This site asks a binder to satisfy the backbone hydrogen-bonding groups of an exposed strand while covering nonpolar side chains and a proline-rich loop beside it. The target is an RNA 2',3'-cyclic phosphodiesterase from Coriobacteriia, paired here with a 63-residue minibinder. All structures and outcomes below were computed, and none was measured.

Target sequence: MRLFIALEIPPIMQDEISDLVRPLRAFMPGRFTPRENRHVTLAFLGNVPASALPDVEEAIDKSAAGVRDITLLPNRLGKFGRSSDATFWLGLAEDPNLANLAECLREELRTRGISFDDKPFLAHITLARRARIPKGDLPPLPFPGPTRATHIALFKSTLSSEGASYEELYGVDLEPARQSPQAAPEQNYPSPQ

Starting binder: MSEEEEREEAEEFRISFESLVSALARYLRAGFEPKPRRYTFFKDENDEEEYERALEAAKELAR

Modelled complex:
């Protein structure tokens, strides 16, 4: 099974990314990532035997336990590869809690003997692959605002003639954000499973 | 069985001043205090001055 672990993008940010993608589609050809496939990759595992799934799930549980206040803040645009054949992405600002989550997850995978792509973590959202980026400056593009990550999941990637398909095999909700300062005191709720 | 998503070296784009103002306005509306070192949106190495101009414009836009 070809697996990766990622943060889901909350619906408000998904809508705002779509607002950016609209003028971007008019600017350059490419294979634009479908809305449902946009994500923030934490770890790419490659091929993993089904017998390792419990260990992968445990690594997710341990790294996500008590985690809150992961901020997703788009602050740049970038690419991998050549302008004639590029992966075009939306870059996220360094967030200490996001960086810590990614490192904790990678350490939990290592201690369980699970292989992953160990290139330095670069928080980003792929917008298009096989893009041909015109010379010159980018047009004005409306950036999404910040949001909080709410869910970490293990995805199975399957390729077909219609592109990549992602299936969530396992997921954990992150702790809710803190209450507004004006809110009356409330009981602590345990995180949902 | 190396299924590389081989990430070649990342290269960042300079974004327009208008895009930077828009991004900063959304940052401010969300209650975040932007800092120059957290953004690589400028074309030139002297982006502190342009960042400050964008931030002032963003404060007006976020109002």
């Amino acid at each position: 099974m070809r697996l990766f672990i990622a943060l889901e993008i909350p619906p408000i940010m998904q809508d705002e990314i779509s607002d950016l993608v609209r003028p971007l589609r008019a600017f350059m050809p490419g294979r634009f990532t479908p809305r449902e496939n946009r994500h923030v990759t934490l770890a790419f595992l490659g091929n993993v035997p089904a017998s390792a799934l419990p260990d992968v799930e445990e690594a997710i549980d341990k790294s996500a336990a008590g985690v809150r206040d992961i901020t997703l803040l788009p602050n740049r645009l970038g690419k991998f590869g050549r302008s004639s054949d590029a992966t075009f992405w939306l870059g996220l600002a360094e967030d200490p809690n996001l960086a810590n989550l990614a490192e904790c997850l990678r350490e939990e995978l290592r201690t369980r003997g699970i292989s992953f792509d160990d290139k330095p973590f670069l928080a980003h959202i792929t917008l298009a692959r096989r893009a041909r980026i015109p010379k010159g400056d980018l047009p004005p593009l409306p950036f999404p605002g910040p949001t909080r990550a709410t869910h970490i999941a293990l995805f199975k990637s399957t390729l077909s003639s219609e592109g990549a398909s992602y299936e969530e095999l396992y997921g954990v909700d992150l702790e809710p954000a803190r209450q507004s300062p004006q809110a009356a005191p409330e009981q602590n709720y345990p995180s949902p499973q | 069985m190396s299924e590389e998503e081989e990430r070649e070296e990342a290269e960042e784009f300079r974004i327009s001043f208008e895009s930077l103002v828009s991004a900063l306005a959304r940052y401010l509306r969300a209650g975040f205090e932007p800092k120059p070192r957290r953004y690589t949106f400028f074309k030139d190495e002297n982006d502190e001055e342009e960042y400050e101009r964008a931030l002032e414009a963003a404060k007006e836009l976020a109002r």

In the starting model, binder Glu11 and Phe13 paired with the backbone of target Lys79 and Leu77, while the binder's second helix lay across target Phe143.

## Step 1: Positions 16, 18 and 41

The binder took phenylalanine in place of both Ser16 and Glu18, which respectively grazed and rested on target Pro140, and serine in place of Phe41, which contacted target Asn75 and Phe143. The predicted call: far worse than the start. No reliable pose emerged to explain why.

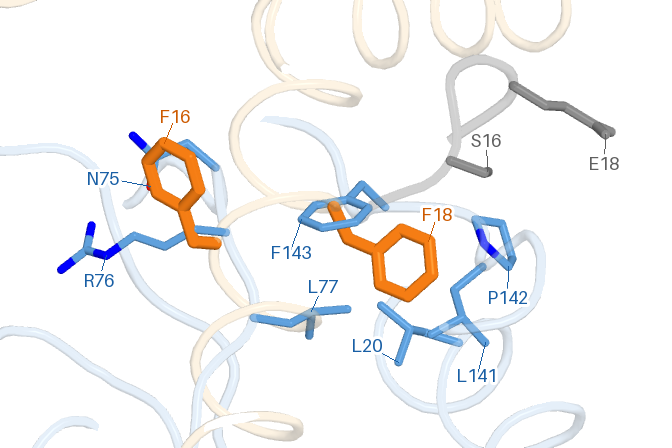
Phenylalanine in place of Ser16 and Glu18, overlaid on the earlier pose near target Leu141 and Phe143, with old side chains gray, new ones orange and target residues blue. These views use one predicted model apiece and draw its polar contacts as dashes; the text goes by what most predictions agree on, which may be fewer bonds.

## Step 2: Position 44

Glycine went in place of Asp44, a binder loop residue without lasting target contact. The change seemed to help predicted binding and was carried forward. Gly44 made no steady contact either, but binder Ser22 gained a hydrogen bond to the target's Phe143 backbone, and binder Arg26 met target Pro144. Any benefit was probably indirect.

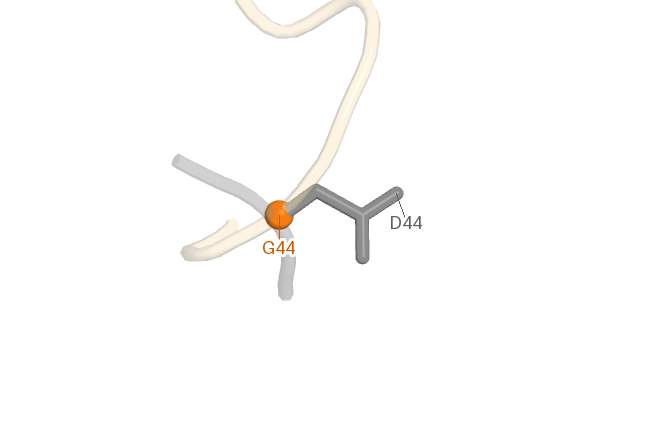
Glycine in place of Asp44, with no target residue close enough to show.

## Step 3: Positions 3, 8, 16 and 39

The first helix received glutamine in place of Glu3, whose backbone bonded to target Arg129, and aspartate in place of Glu8, which grazed target Gly81. The loops received arginine in place of Ser16, near target Pro140, and phenylalanine in place of Tyr39, against target Asn75. Bottom line: far poorer predicted binding than the best design so far. The binder could not be placed confidently, leaving the cause unresolved.

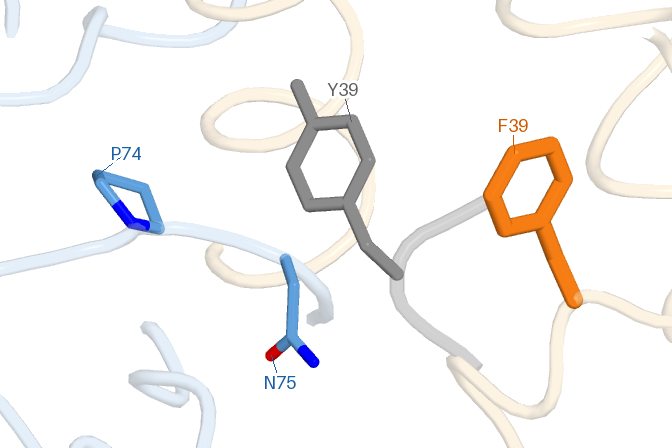
Phenylalanine in place of Tyr39, overlaid on the earlier pose beside target Pro74 and Asn75.

## Step 4: Positions 9, 14 and 41

This step put glycine in place of Glu9, which brushed target Lys79; lysine in place of Arg14, salt-bridged to target Asp137; and glutamate in place of Phe41, now without steady contact. The computed call: no real difference. Backbone hydrogen bonds from Gly9 to target Lys79 and Glu41 to target Asn75 may have offset the lost salt bridge.

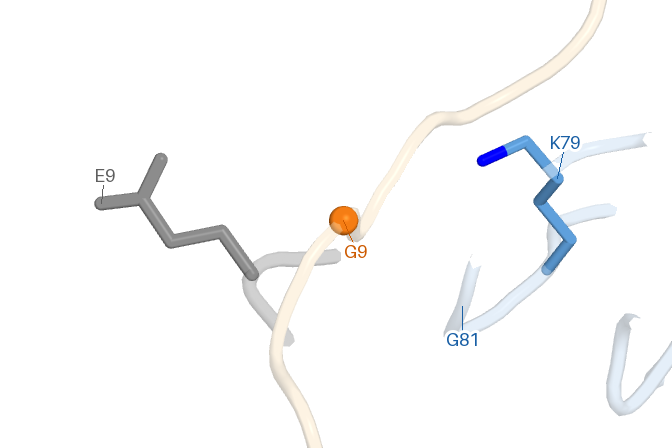
Glycine in place of Glu9 near target Lys79 and Gly81, with the old binder overlaid on the new pose.

## Step 5: Positions 4, 8, 11 and 27

Glutamine went in place of Glu4, hydrogen-bonded to target His39 and Tyr166, and serine in place of Glu8, near target Gly81. Tryptophan went in place of both Glu11, salt-bridged to target Lys79, and Tyr27, against target Leu73 and Pro146. The combination seemed to hurt predicted binding greatly. The binder shifted, losing those hydrogen bonds, the salt bridge and position 27's contact with target Pro146. No single substitution could be blamed.

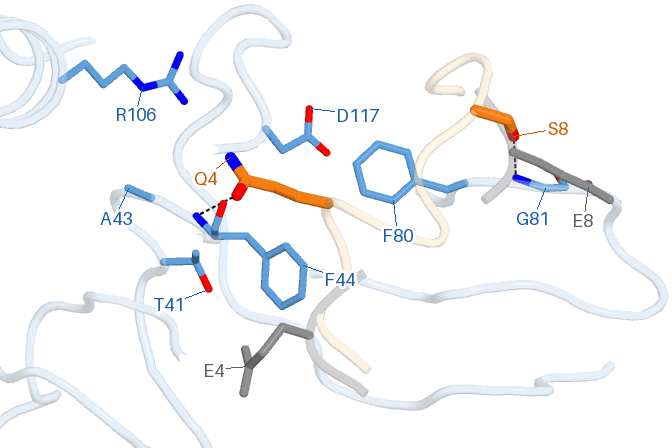
Glutamine in place of Glu4 and serine in place of Glu8 near target Phe44 and Gly81, with the old binder overlaid on the new pose.

## Step 6: Positions 4, 13, 19 and 38

The binder took tryptophan in place of Phe13, nestled among target Phe88, Ile133 and Leu138, and aspartate in place of Ser19, hydrogen-bonded to the target's Leu141 backbone. It also took serine in place of Glu4, against target Phe44, and glutamine in place of the unengaged Arg38. Bottom line: much poorer modelled binding. Trp13 kept the old contacts, but the pose moved and Asp19 lost the hydrogen bond, plausibly because a carboxylate cannot donate one as a hydroxyl does.

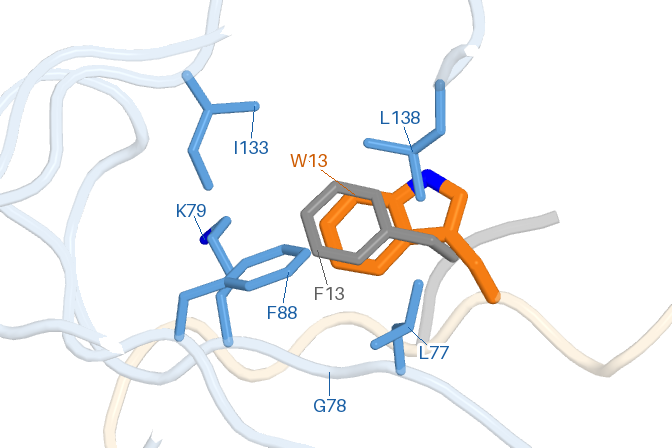
Tryptophan in place of Phe13 among target Leu77, Phe88, Ile133 and Leu138.

## Step 7: Positions 13, 32 and 39

Isoleucine went in place of both Phe13, in that same pocket, and Phe32, against target Thr71, Leu73 and Pro146, with phenylalanine in place of Tyr39 beside target Asn75. The predicted call: better, and all three were kept. The new residues retained their partners except target Thr71, while binder Arg38 gained a backbone hydrogen bond to target Asn75 and contact with target Ala93. Smaller nonpolar side chains may have let the loops settle closer.

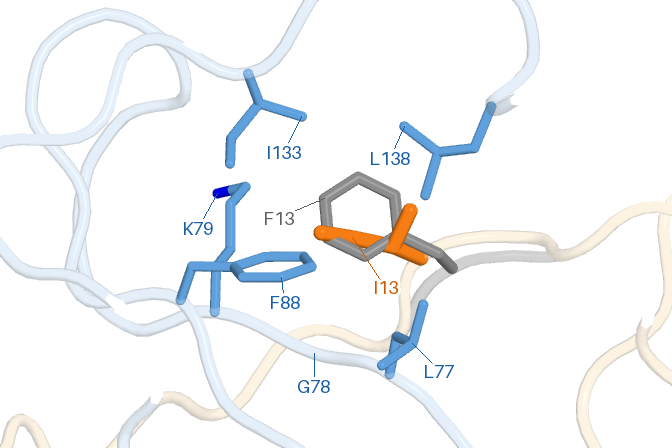
Isoleucine in place of Phe13 among target Leu77, Phe88, Ile133 and Leu138.

## Step 8: Position 38

Asparagine went in place of Arg38, the loop residue now touching target Asn75 and Ala93. The change seemed to do little to predicted binding and was not kept. Both contacts survived, suggesting that neither needed arginine's charge or length.

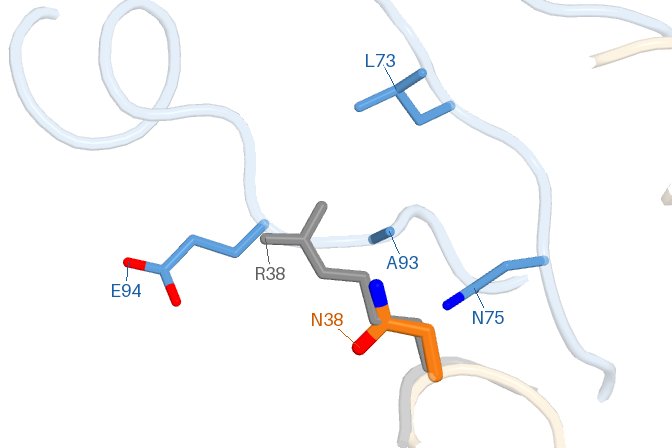
Asparagine in place of Arg38 beside target Asn75 and Ala93.

## Step 9: Positions 6, 26, 27 and 38

The second helix received glycine in place of Arg26, salt-bridged to target Glu16, and tryptophan in place of Tyr27, against target Leu73 and Pro146. Leucine went in place of Glu6, which grazed target Phe80, and asparagine again in place of Arg38. Bottom line: improved predicted binding, making this the best design so far.

Trp27 kept the packing and a hydrogen bond to the target's Pro74 backbone, and also reached target Ala93. Gly26 gave up the salt bridge, and Leu6 hardly touched the target. The broader ring may have covered this patch better, although it was never tested alone and had also appeared in step 5's loss.

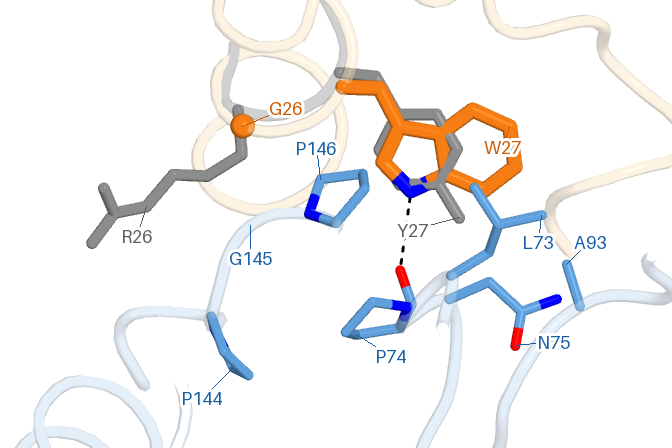
Tryptophan in place of Tyr27 and glycine in place of Arg26 near target Leu73, Ala93 and Pro146.

## Step 10: Positions 12, 40 and 41

The loops took valine in place of Glu12, against target Arg76, plus serine in place of Thr40 and glutamate in place of Phe41, both unengaged. The computed call: about the same. Val12 still lay against target Arg76, and Glu41 formed a salt bridge with it, perhaps too exposed to water to add much.

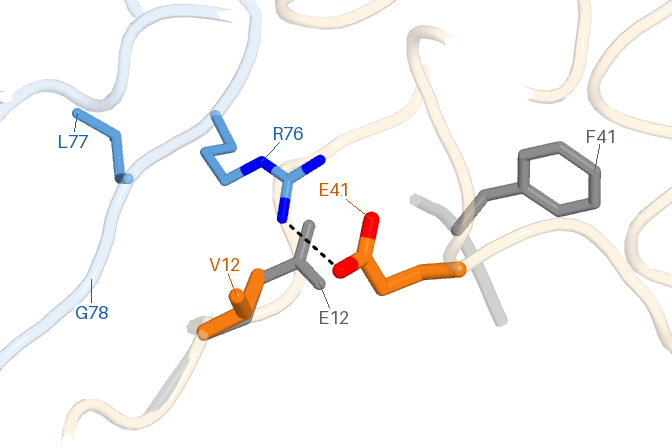
Valine in place of Glu12 and glutamate in place of Phe41 near target Arg76.

## Step 11: Positions 9, 11, 30 and 38

Beside target Lys79, tyrosine went in place of Glu9 and aspartate in place of Glu11. Serine went in place of Ala30, against target Pro146, and leucine in place of Asn38, bonded to target Asn75. These changes seemed to do essentially nothing to predicted binding. Asp11 lost the salt bridge, while Ser30 added a hydrogen bond to target Pro146. Backbone bonds at binder positions 11 and 38 persisted, which may explain the tolerance.

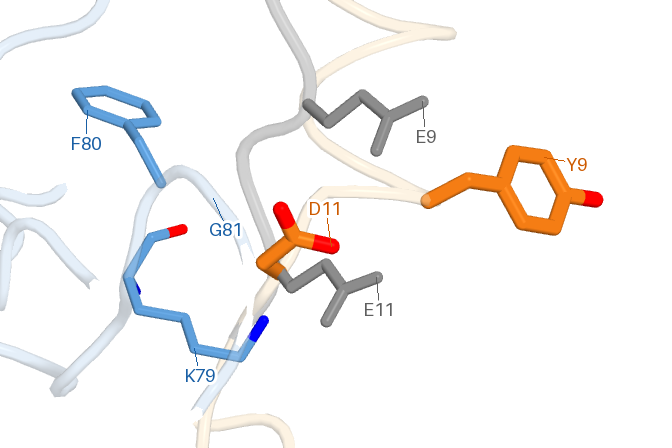
Aspartate in place of Glu11 and tyrosine in place of Glu9 near target Lys79, Phe80 and Gly81.

## Step 12: Positions 7, 11 and 27

This step put tryptophan in place of Arg7, which skimmed target Phe80; asparagine in place of Glu11, paired with target Lys79; and valine in place of Trp27, spanning target Leu73, Ala93 and Pro146. Bottom line: far poorer expected binding. Val27 kept only target Leu73 and lost its hydrogen bond. Since step 11 tolerated losing Glu11's salt bridge, the missing ring was the likelier cause.

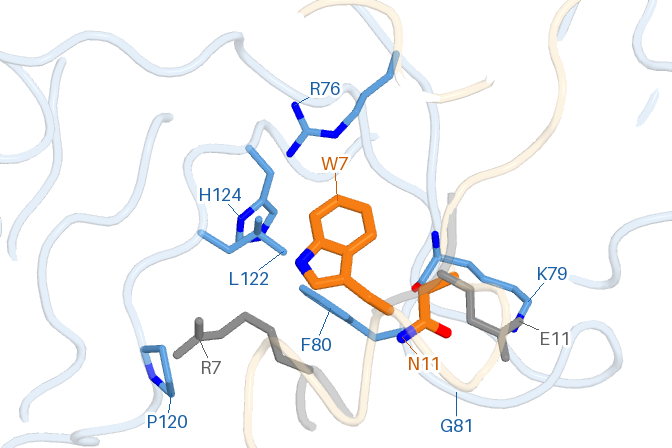
Asparagine in place of Glu11 and tryptophan in place of Arg7 near target Lys79, Phe80 and Leu122.

## Step 13: Positions 4, 8 and 12

The binder took aspartate in place of the now unengaged Glu4, lysine in place of Glu8, against target Lys119, and leucine in place of Glu12, against target Arg76. The predicted call: no appreciable difference. Leu12 additionally reached target Trp89 while Lys8 loosened from target Lys119, possibly an even trade.

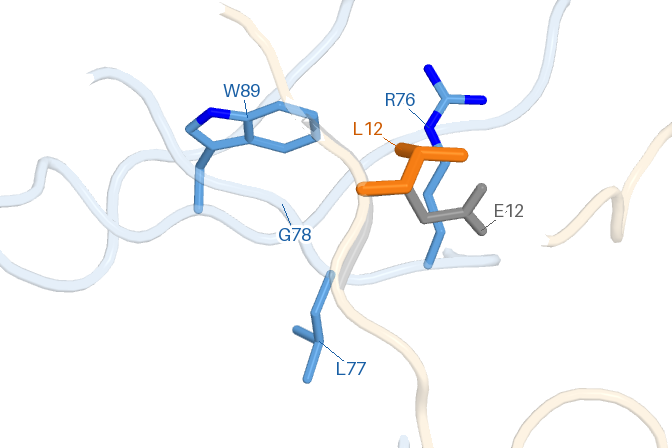
Leucine in place of Glu12 beside target Arg76 and Trp89.

## Step 14: Positions 6, 7, 8 and 39

Tyrosine went in place of Leu6 and glutamate in place of Arg7, which grazed target Gly81 and Phe80 respectively. Aspartate went in place of Glu8, against target Lys119, and valine in place of Phe39, against target Asn75. The set seemed to hurt modelled binding badly. Tyr6 and Asp8 found contacts, but Val39 scarcely reached target Asn75, and binder Trp27 exchanged target Pro146 for Asn75. Phe39 may have helped hold that tryptophan in position.

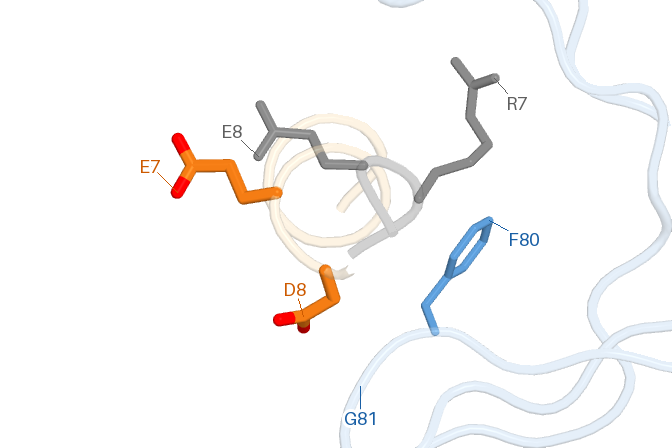
Glutamate in place of Arg7 and aspartate in place of Glu8 near target Phe80 and Gly81, with the old binder overlaid on the new pose.

## Step 15: Positions 6, 7 and 11

Tryptophan went in place of Leu6 and glycine in place of Arg7, both marginal contacts, with arginine in place of Glu11 at target Lys79. Bottom line: predicted binding essentially unaffected. Trp6 settled against a patch including target Phe44, Phe121 and Leu122, while Arg11 kept the backbone pairing without the salt bridge. The contacts did not explain why the added packing brought no gain.

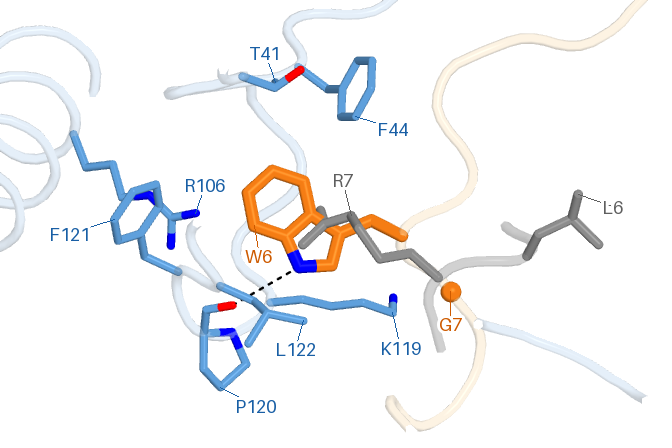
Tryptophan in place of Leu6 and glycine in place of Arg7 near target Phe44 and Leu122, with the old binder overlaid on the new pose.

## Step 16: Position 30

The second helix took tryptophan in place of Ala30, which sat against target Pro146. The computed call: far worse. Trp30 found no stable contact, and the binder shifted, pulling its Ile13 side chain off target Lys79 and Leu138. A space that accepted alanine and serine probably could not fit the large ring.

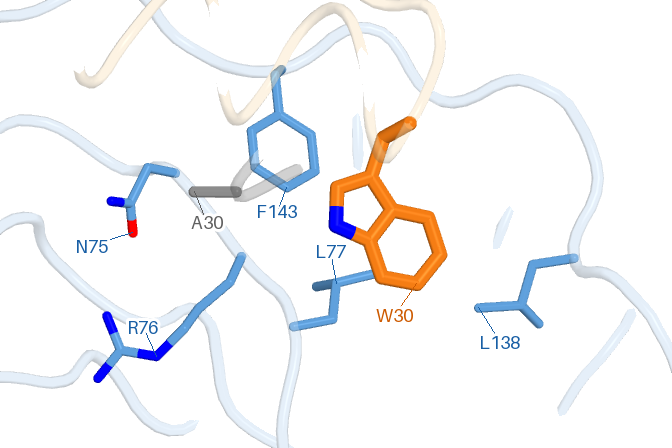
Tryptophan in place of Ala30, with target Asn75, Leu77 and Phe143 shown and the old binder overlaid on the new pose.

## What the predictions favored

The best design overall came from step 9 and included the substitutions from steps 2 and 7. It was predicted to bind far better than the start, with a confidently modelled interface.

Final binder: MSEEELREEAEEIRISFESLVSALAGWLRAGIEPKPRNFTFFKGENDEEEYERALEAAKELAR

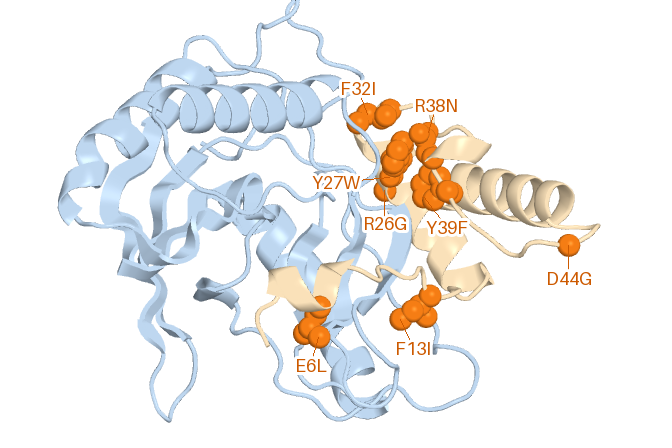
The final complex, with the target pale blue, the binder pale orange and side chains that differ from the start as orange spheres.

The predictions favored backbone pairing from binder positions 11 and 13 to target Lys79 and Leu77. Position 11 tolerated either charge, while position 13 suited a nonpolar side chain such as isoleucine. Around target Phe143, binder Ile15 and Ala23 supplied packing, and Ser19 and Ser22 offered small hydroxyl groups to the target backbone.

Near target Leu73, Asn75 and Pro146, the models preferred a hydrogen-bonding aromatic at binder position 27, a small residue at 30, a nonpolar one at 32 and an aromatic at 39. Individual salt bridges appeared dispensable, and binder positions 12 and 38 accepted varied side chains. The clearest thing to avoid was bulk at position 30. Valine at 27 or 39, aspartate at 19 and large residues at 16 were also suspect, though each was tested only alongside other substitutions.